The starting design was a 122-residue nanobody (VHH) that had no confidently modelled position on its target, an ABM domain-containing protein. All structures and changes in binding described here were predicted, not measured.

Target sequence: MSVMVIACYRPKPGKDAELLALMKTHLPTLRAEGLVGEGPALCGRAGDGTFVEVFAWKSQEAIDAAHENPAVQEMWGAYAEVCDYVTIGDLAEAKQMFSPFTPVDLS

Starting design: EVQLVESGGGLVQPGGSLRLSCAASGFTFSHYFMSWVRQAPGKGLEWIGRIASRGTTKYNPSLKSLVTISRDNSKNTLYLQMNSLRAEDTATYYCARIAFSGPGYSPSLDIWGQGTTVTVSS

Modelled complex:
């Protein structure tokens, strides 16, 4: 059963462009490793500069397999140098009726 | 069984050099980032550095000029080269496997070796 996630990445100071470049490769890498389906990610930006990515894993088993996948581990290692993960609940927009984010084009 | 086994420790004179090895087994070594950490007697853990699965390194800034981390994925072996050793480098040296739980997560050290002791003494 697929698992939909909302992932939030707060860029470190001065790393916005570097993080965006990594995000453009995120789903393509996961798809190439057989971990996500064909559906696109939606990406938005919060007022505090945090990026929001919504996408679906193929399954919980795919999420677990990512931890042993070298392409994914190297990619997530690169993220760790340019951003911090935060939860959707940390964003002011999550407290509003519609949770509005500015769209970001990852294509 | 997942194992990391350090070797190459021992007694060395100040100013000397030493190369430590870490043999990995029970997992696909080439998939993982790896780290070296040390602990001087009676002190806390000190991070030395890490090496990515494909060889890119990052070091503790205070140790950067003194150490070099390398790996040989065909031999499942991690290395630590130490030069210009001083008495304060006396410690137990550990290798550890790094795991990332997702983008932007702080890395964790999920598997550790038992350590090898380096003593720097005249």
């Amino acid at each position: 059963m697929s698992v939909m996630v909302i992932a939030c990445y707060r860029p470190k100071p001065g790393k916005d462009a570097e993080l965006l470049a990594l995000m453009k490769t995120h789903l393509p890498t996961l798809r190439a490793e057989g971990l996500v389906g064909e559906g696109p990610a939606l990406c938005g930006r919060a007022g505090d500069g945090t990026f929001v990515e919504v996408f679906a894993w193929k399954s919980q088993e795919a999420i677990d397999a990512a931890h042993e996948n070298p392409a994914v581990q190297e990619m997530w290692g690169a993220y760790a140098e340019v951003c911090d993960y935060v939860t959707i609940g940390d964003l002011a927009e999550a407290k509003q009726m519609f949770s509005p984010f500015t769209p970001v084009d990852l294509s | 069984e997942v194992q990391l086994v350090e070797s190459g420790g021992g007694l060395v004179q100040p100013g000397g050099s030493l190369r430590l090895s870490c043999a990995a087994s029970g997992f696909t070594f080439s998939h993982y980032f790896m780290s070296w950490v040390r602990q001087a007697p009676g002190k806390g853990l000190e991070w030395i550095g890490r090496i990515a699965s494909r060889g890119t390194t990052k070091y503790n800034p205070s140790l950067k000029s003194l150490v070099t981390i390398s790996r040989d994925n065909s031999k499942n072996t991690l290395y630590l080269q130490m030069n210009s050793l001083r008495a304060e480098d006396t410690a137990t040296y550990y290798c550890a496997r790094i795991a990332f739980s997702g983008p932007g997560y702080s890395p964790s050290l999920d598997i550790w070796g038992q350590g090898t002791t380096v003593t720097v003494s005249s």

Residues are numbered sequentially along each chain, not by an antibody scheme. All substitutions were in the binder.

## Variant 1

For S53N and R54P in CDR2 with P103N in CDR3, the predicted binding outlook was negative. Neither this variant nor its parent could be placed reliably, so contacts could not explain the decline. The starting design remained the running best.

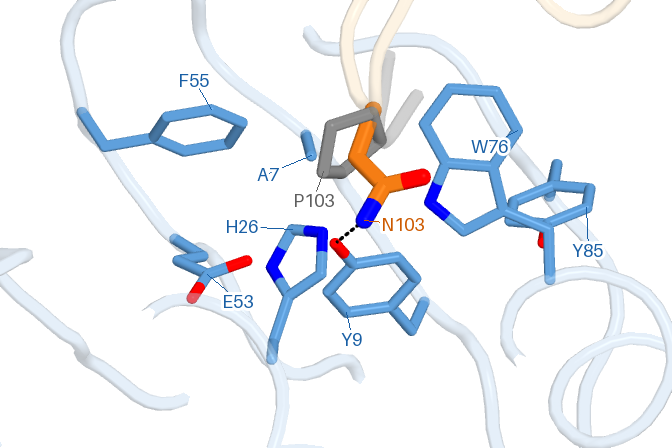
P103N near target Y9, W76 and Y85, with the earlier binder superposed on the new pose (old side chain gray, new side chain orange, target residues blue). The close-ups each come from a single predicted structure, whose polar contacts are dashed; only those that persist from model to model count as bonds in the text.

## Variant 2

R50H and R54E in CDR2, with F100K and Y105I in CDR3, were predicted to make a looser binder than the running best. The set removed positive charge from CDR2 and aromatic rings from CDR3, but the pose was still too uncertain to show which mattered. It was not kept.

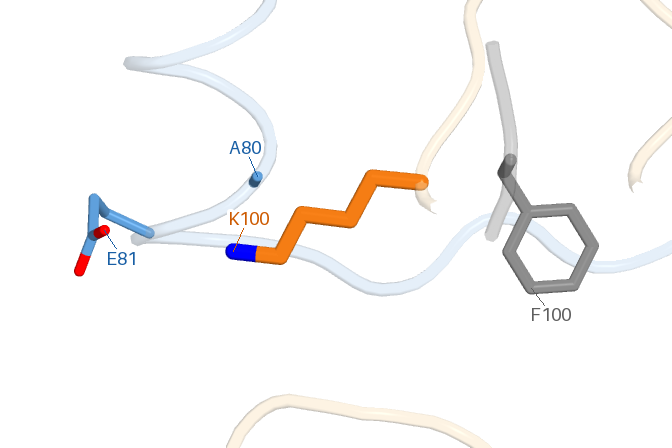
F100K near target A80 and E81, with the earlier binder superposed on the new pose.

## Variant 3

When H31R was applied in CDR1, modelled binding strengthened greatly. The nanobody now adopted a well-defined pose, in which its R31 lay against P70 and E74 on a target helix and formed a salt bridge with E74. Arginine is longer than histidine and more consistently charged, which probably let it anchor the loop to this acidic spot. H31R was carried forward.

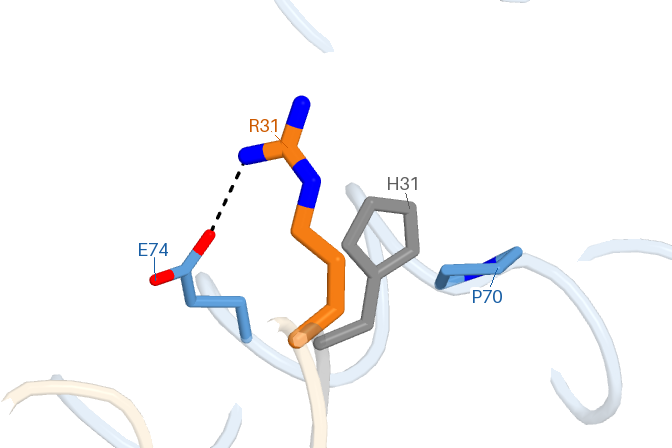
H31R near target P70 and E74, with the earlier binder superposed on the new pose.

## Variant 4

For T28Y and Y32T in CDR1 with I98S in CDR3, the computed outlook was about neutral. Binder Y28 rested on target P70, as threonine had. Y32T gave up packing on target P70 and Q73, and I98S lost a marginal contact with Q73. These contacts may have been dispensable, or the larger residue at position 28 may have compensated. The running best was unchanged.

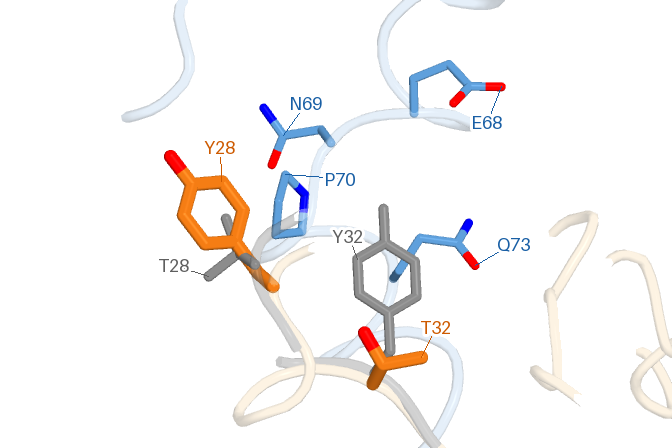
Y32T and T28Y near target E68, N69, P70 and Q73.

## Variant 5

F33M in CDR1, with A99D and Y105R in CDR3, was expected to make a much looser binder. In the running best, binder F33 had packed against target G77, binder Y105 against target Y85, and binder A99 had grazed target Q73. The variant had no dependable pose and was dropped. Either the lost rings or the added charges could have been responsible.

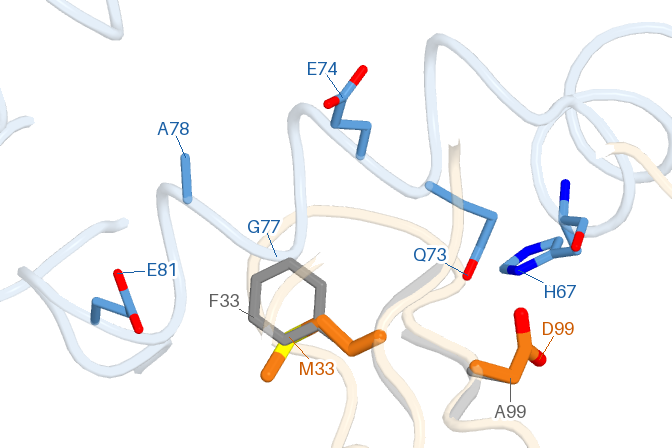
F33M and A99D near target H67, Q73, G77 and E81, with the variant superposed on the earlier pose.

## Variant 6

When S53K in CDR2 and G102E and G104E in CDR3 were applied, predicted binding weakened sharply. Binder S53 had hydrogen-bonded to target E74, binder G102 had brushed target W76, and binder G104 had shared a backbone hydrogen bond with target Y85. Long, charged side chains may have fitted poorly in place of these small residues, although the new pose was too uncertain to tell. None was kept.

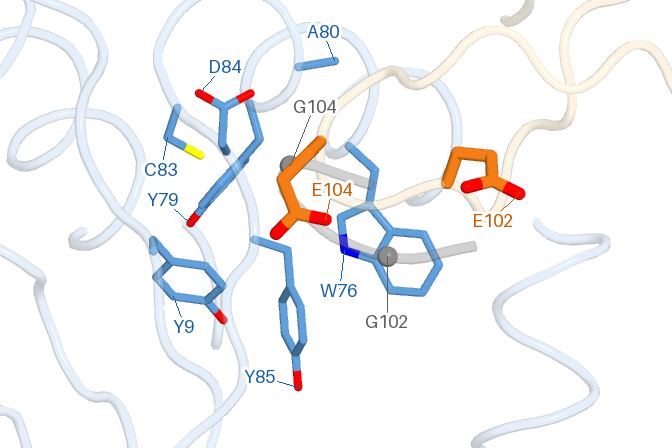
G104E and G102E near target Y9, W76 and Y85, with the variant superposed on the earlier pose.

## Variant 7

For F33R, R54N, P103I and Y105L, spread across all three CDRs, the modelled outlook was strongly negative. Binder R54 had formed a salt bridge with target E74, and binder P103 had nestled among target Y9, W76 and Y79. The rings resting on target G77 and Y85 were also replaced. With no reliable new pose, the cause could not be assigned, and the running best stood.

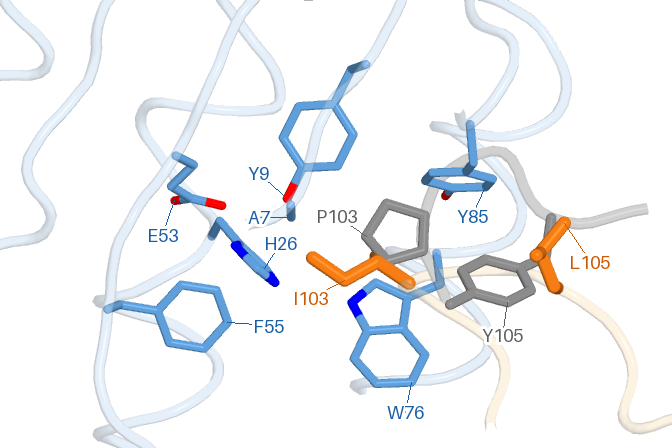
P103I and Y105L near target Y9, F55, W76 and Y85.

## Variant 8

Y32A in CDR1, with I98V and A99L in CDR3, was predicted to make a tighter binder than the running best. Binder L99 reached target H67, where alanine had only skimmed target Q73. Binder V98 stayed marginal, and Y32A gave up packing on target P70 and Q73. Leucine against the histidine ring plausibly outweighed that loss, though no variant isolated it. All three substitutions were carried forward.

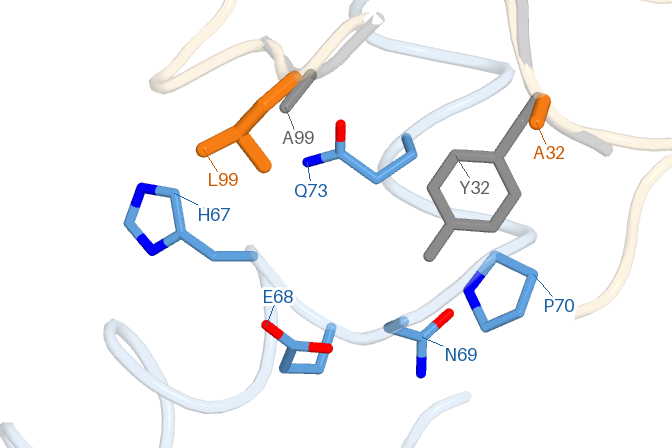
Y32A and A99L near target H67, P70 and Q73.

## Variant 9

When T56S was applied in CDR2, computed binding persisted essentially unchanged. Serine hydrogen-bonded to target E81, where threonine had made no consistent contact. Such a bond may do little more than replace one to water. The substitution was not kept.

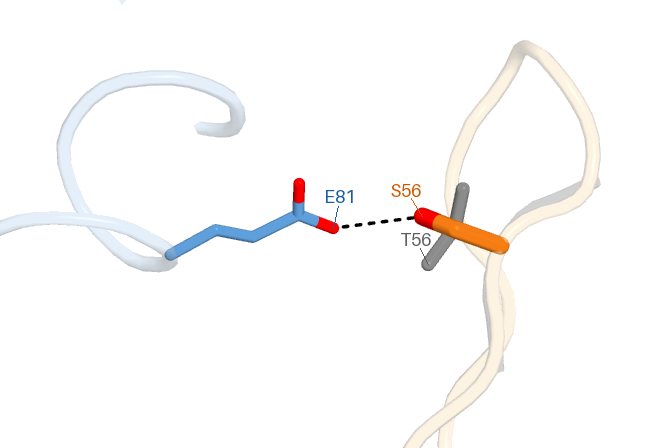
T56S near target E81.

## Variant 10

For A32Y in CDR1 with L99R, G102I and P103Y in CDR3, the predicted outlook was positive. The restored binder Y32 again met target P70 and Q73, while binder R99 kept the packing on target H67 and added a salt bridge to E68. Where glycine had only brushed target W76, binder I102 packed against target I63, H67 and W76, and its backbone hydrogen-bonded to H67. Binder Y103 exchanged proline's aromatic neighbours for target I63 and H67 and a hydrogen bond to Q60.

Elsewhere, binder F33 gained contact with target E81, and binder S101 bonded to target H67 through its side chain instead of its backbone. Target Y85 lost its backbone bond to binder G104 and its packing with binder Y105. CDR3 appeared to have traded its hold on that strand for a better fit around target H67. The four substitutions were carried forward together.

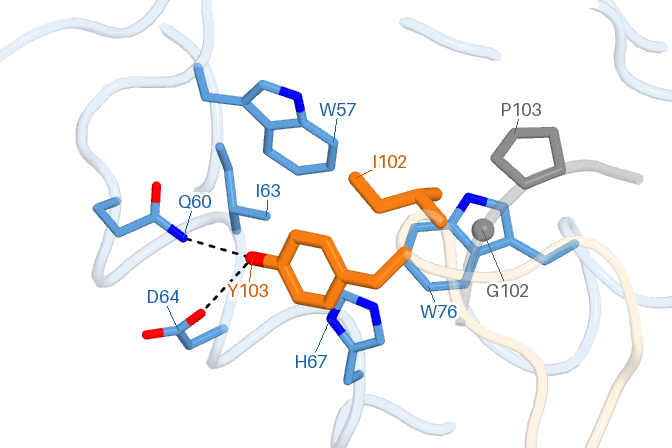
P103Y and G102I near target Q60, I63, H67 and W76, with the earlier binder superposed on the new pose.

## Variant 11

Y32K in CDR1, with V98Q, R99H and Y105R in CDR3, was expected to loosen binding greatly. Binder H99 still lay on target H67 but lacked the salt bridge to E68. Binder K32 and Q98 made no lasting contact, R105 remained peripheral, and R31 slipped off target A71. Because the Y32 ring had been removed before without a net penalty, the lost salt bridge seemed a likelier contributor. The variant was dropped.

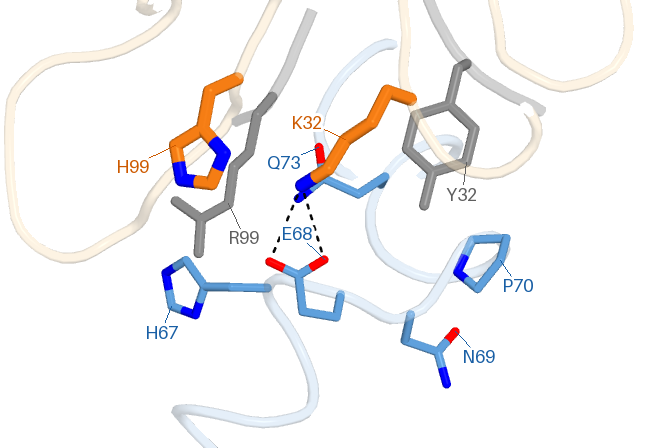
R99H and Y32K near target H67, E68, P70 and Q73.

## Variant 12

When S101F alone was applied in CDR3, modelled binding weakened. Phenylalanine packed against target H67 but could not replace serine's hydrogen bond. Binder R99 and Y103 both lost their packing on that histidine, and Y103 gave up its bond to target Q60 while meeting target V5. The bulky ring probably displaced its neighbours. Serine was retained.

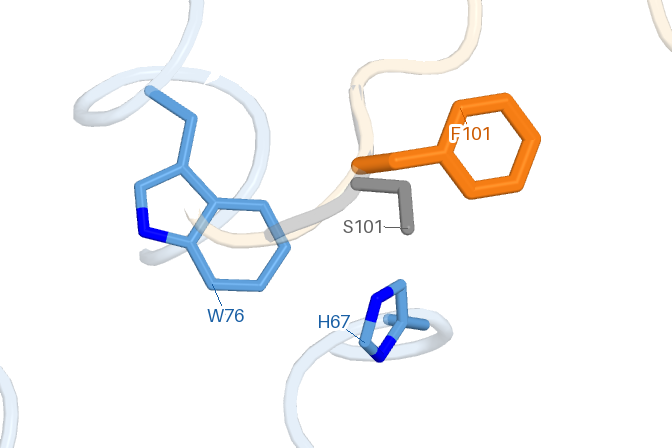
S101F near target H67 and W76.

## Variant 13

For R54L in CDR2 with I102F and Y105M in CDR3, the computed outlook was negative. R54L removed a salt bridge to target E74. Binder F102 kept only target W76, losing I63 and H67, and binder M105 lost tyrosine's faint contacts. The missing charge and a poorer fit at position 102 were both plausible causes. The running best stood.

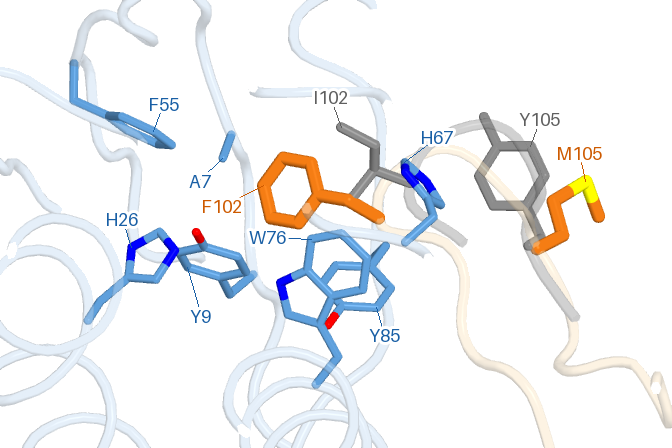
I102F and Y105M near target Y9, H67, W76 and Y85.

## Variant 14

Y32L and F33R in CDR1, with I102S and Y105Q in CDR3, were predicted to make a far looser binder. Polar contacts were nevertheless gained: binder R33 formed a salt bridge with target E81 and bonded to the G77 backbone, binder S102 bonded to target H67, and binder Q105 to the backbone of target Y85. However, I102S lost packing on target I63 and H67, and Y32L on target P70. The new bonds may not have repaid the lost nonpolar contact and the cost of shedding water. The set was not kept.

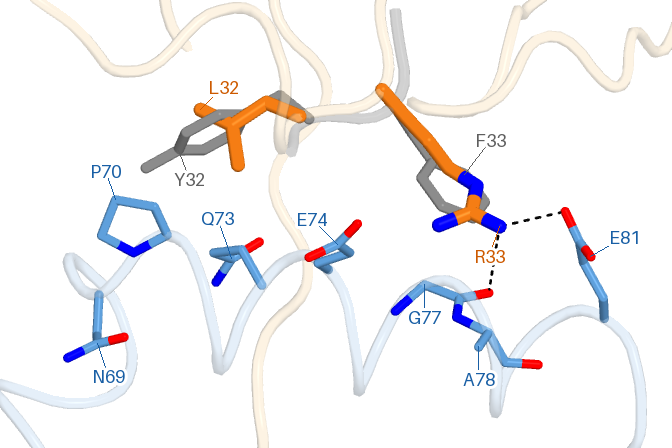
F33R and Y32L near target P70, Q73, G77 and E81.

## Variant 15

When T28S and F33R in CDR1 and S53D in CDR2 were applied, expected binding weakened greatly. Binder S28 still touched target P70, and binder R33 again engaged target G77 and E81. S53D replaced a hydrogen bond to target E74 with a nearby like charge. Repulsion was a reasonable explanation, although F33R may have shared the blame. The variant was dropped.

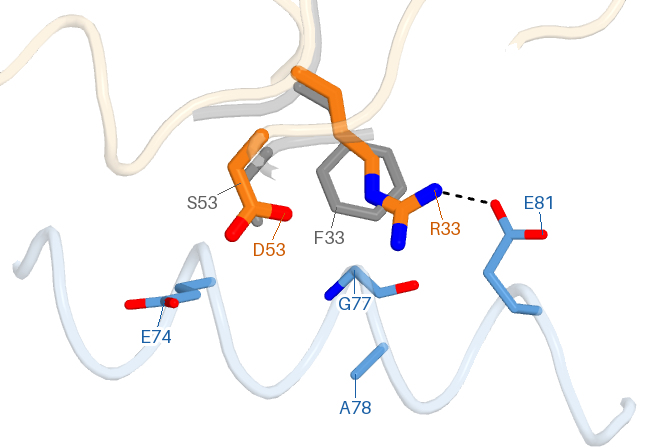
F33R and S53D near target E74, G77 and E81.

## Variant 16

For F33N in CDR1 with F100Y, I102P and Y105P in CDR3, the predicted outlook was strongly negative. Binder Y100 preserved phenylalanine's packing on target W76, G77 and A80 and its backbone bond to Q73. However, binder N33 scarcely reached target G77 and E81, and binder P105 made no stable contact. Binder P102, lacking a backbone NH, lay on target W76 and Y85 and lost I63 and H67. Binder S53 and Y103 also lost their hydrogen bonds, suggesting that the disturbance had spread. None of the substitutions was kept.

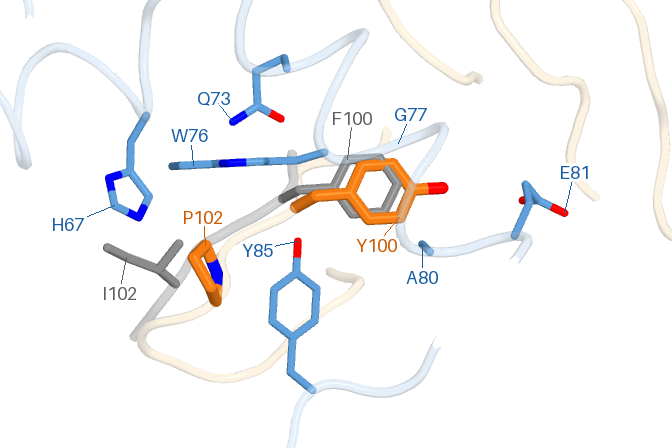
F100Y and I102P near target H67, Q73, W76, A80 and Y85.

## The final design and what the predictions favored

Variant 10 was the best overall, with far stronger predicted binding than the start and a confidently modelled interface. Its net substitutions were H31R, I98V, A99R, G102I and P103Y.

Final design: EVQLVESGGGLVQPGGSLRLSCAASGFTFSRYFMSWVRQAPGKGLEWIGRIASRGTTKYNPSLKSLVTISRDNSKNTLYLQMNSLRAEDTATYYCARVRFSIYGYSPSLDIWGQGTTVTVSS

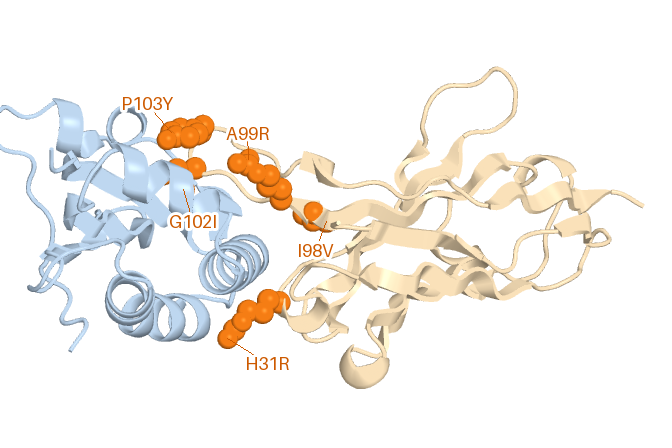
The final complex, with the target pale blue, the binder pale orange and side chains that differ from the start as orange spheres.

The predictions favored positive charge facing the glutamates of this largely helical site: binder R31 and R54 at target E74, supported by a small hydrogen-bonding residue at binder position 53, and binder R99 at target E68. Of these, only R31 was tested alone. They also favored close packing, with binder F33 and F100 laying rings over target G77, a branched hydrophobic residue at binder position 102 against target I63, H67 and W76, and binder Y103 reaching target Q60. Position 101 was better small and polar, whereas binder positions 28, 32, 56 and 98 appeared more tolerant.

The predictions argued against bulk at binder position 101 and, from combined substitutions only, against an acid beside target E74, loss of the F33 ring or the salt-bridging arginines, and phenylalanine, serine or proline in place of I102. Extra polar bonds did not by themselves ensure tighter predicted binding, particularly when packing was lost in exchange.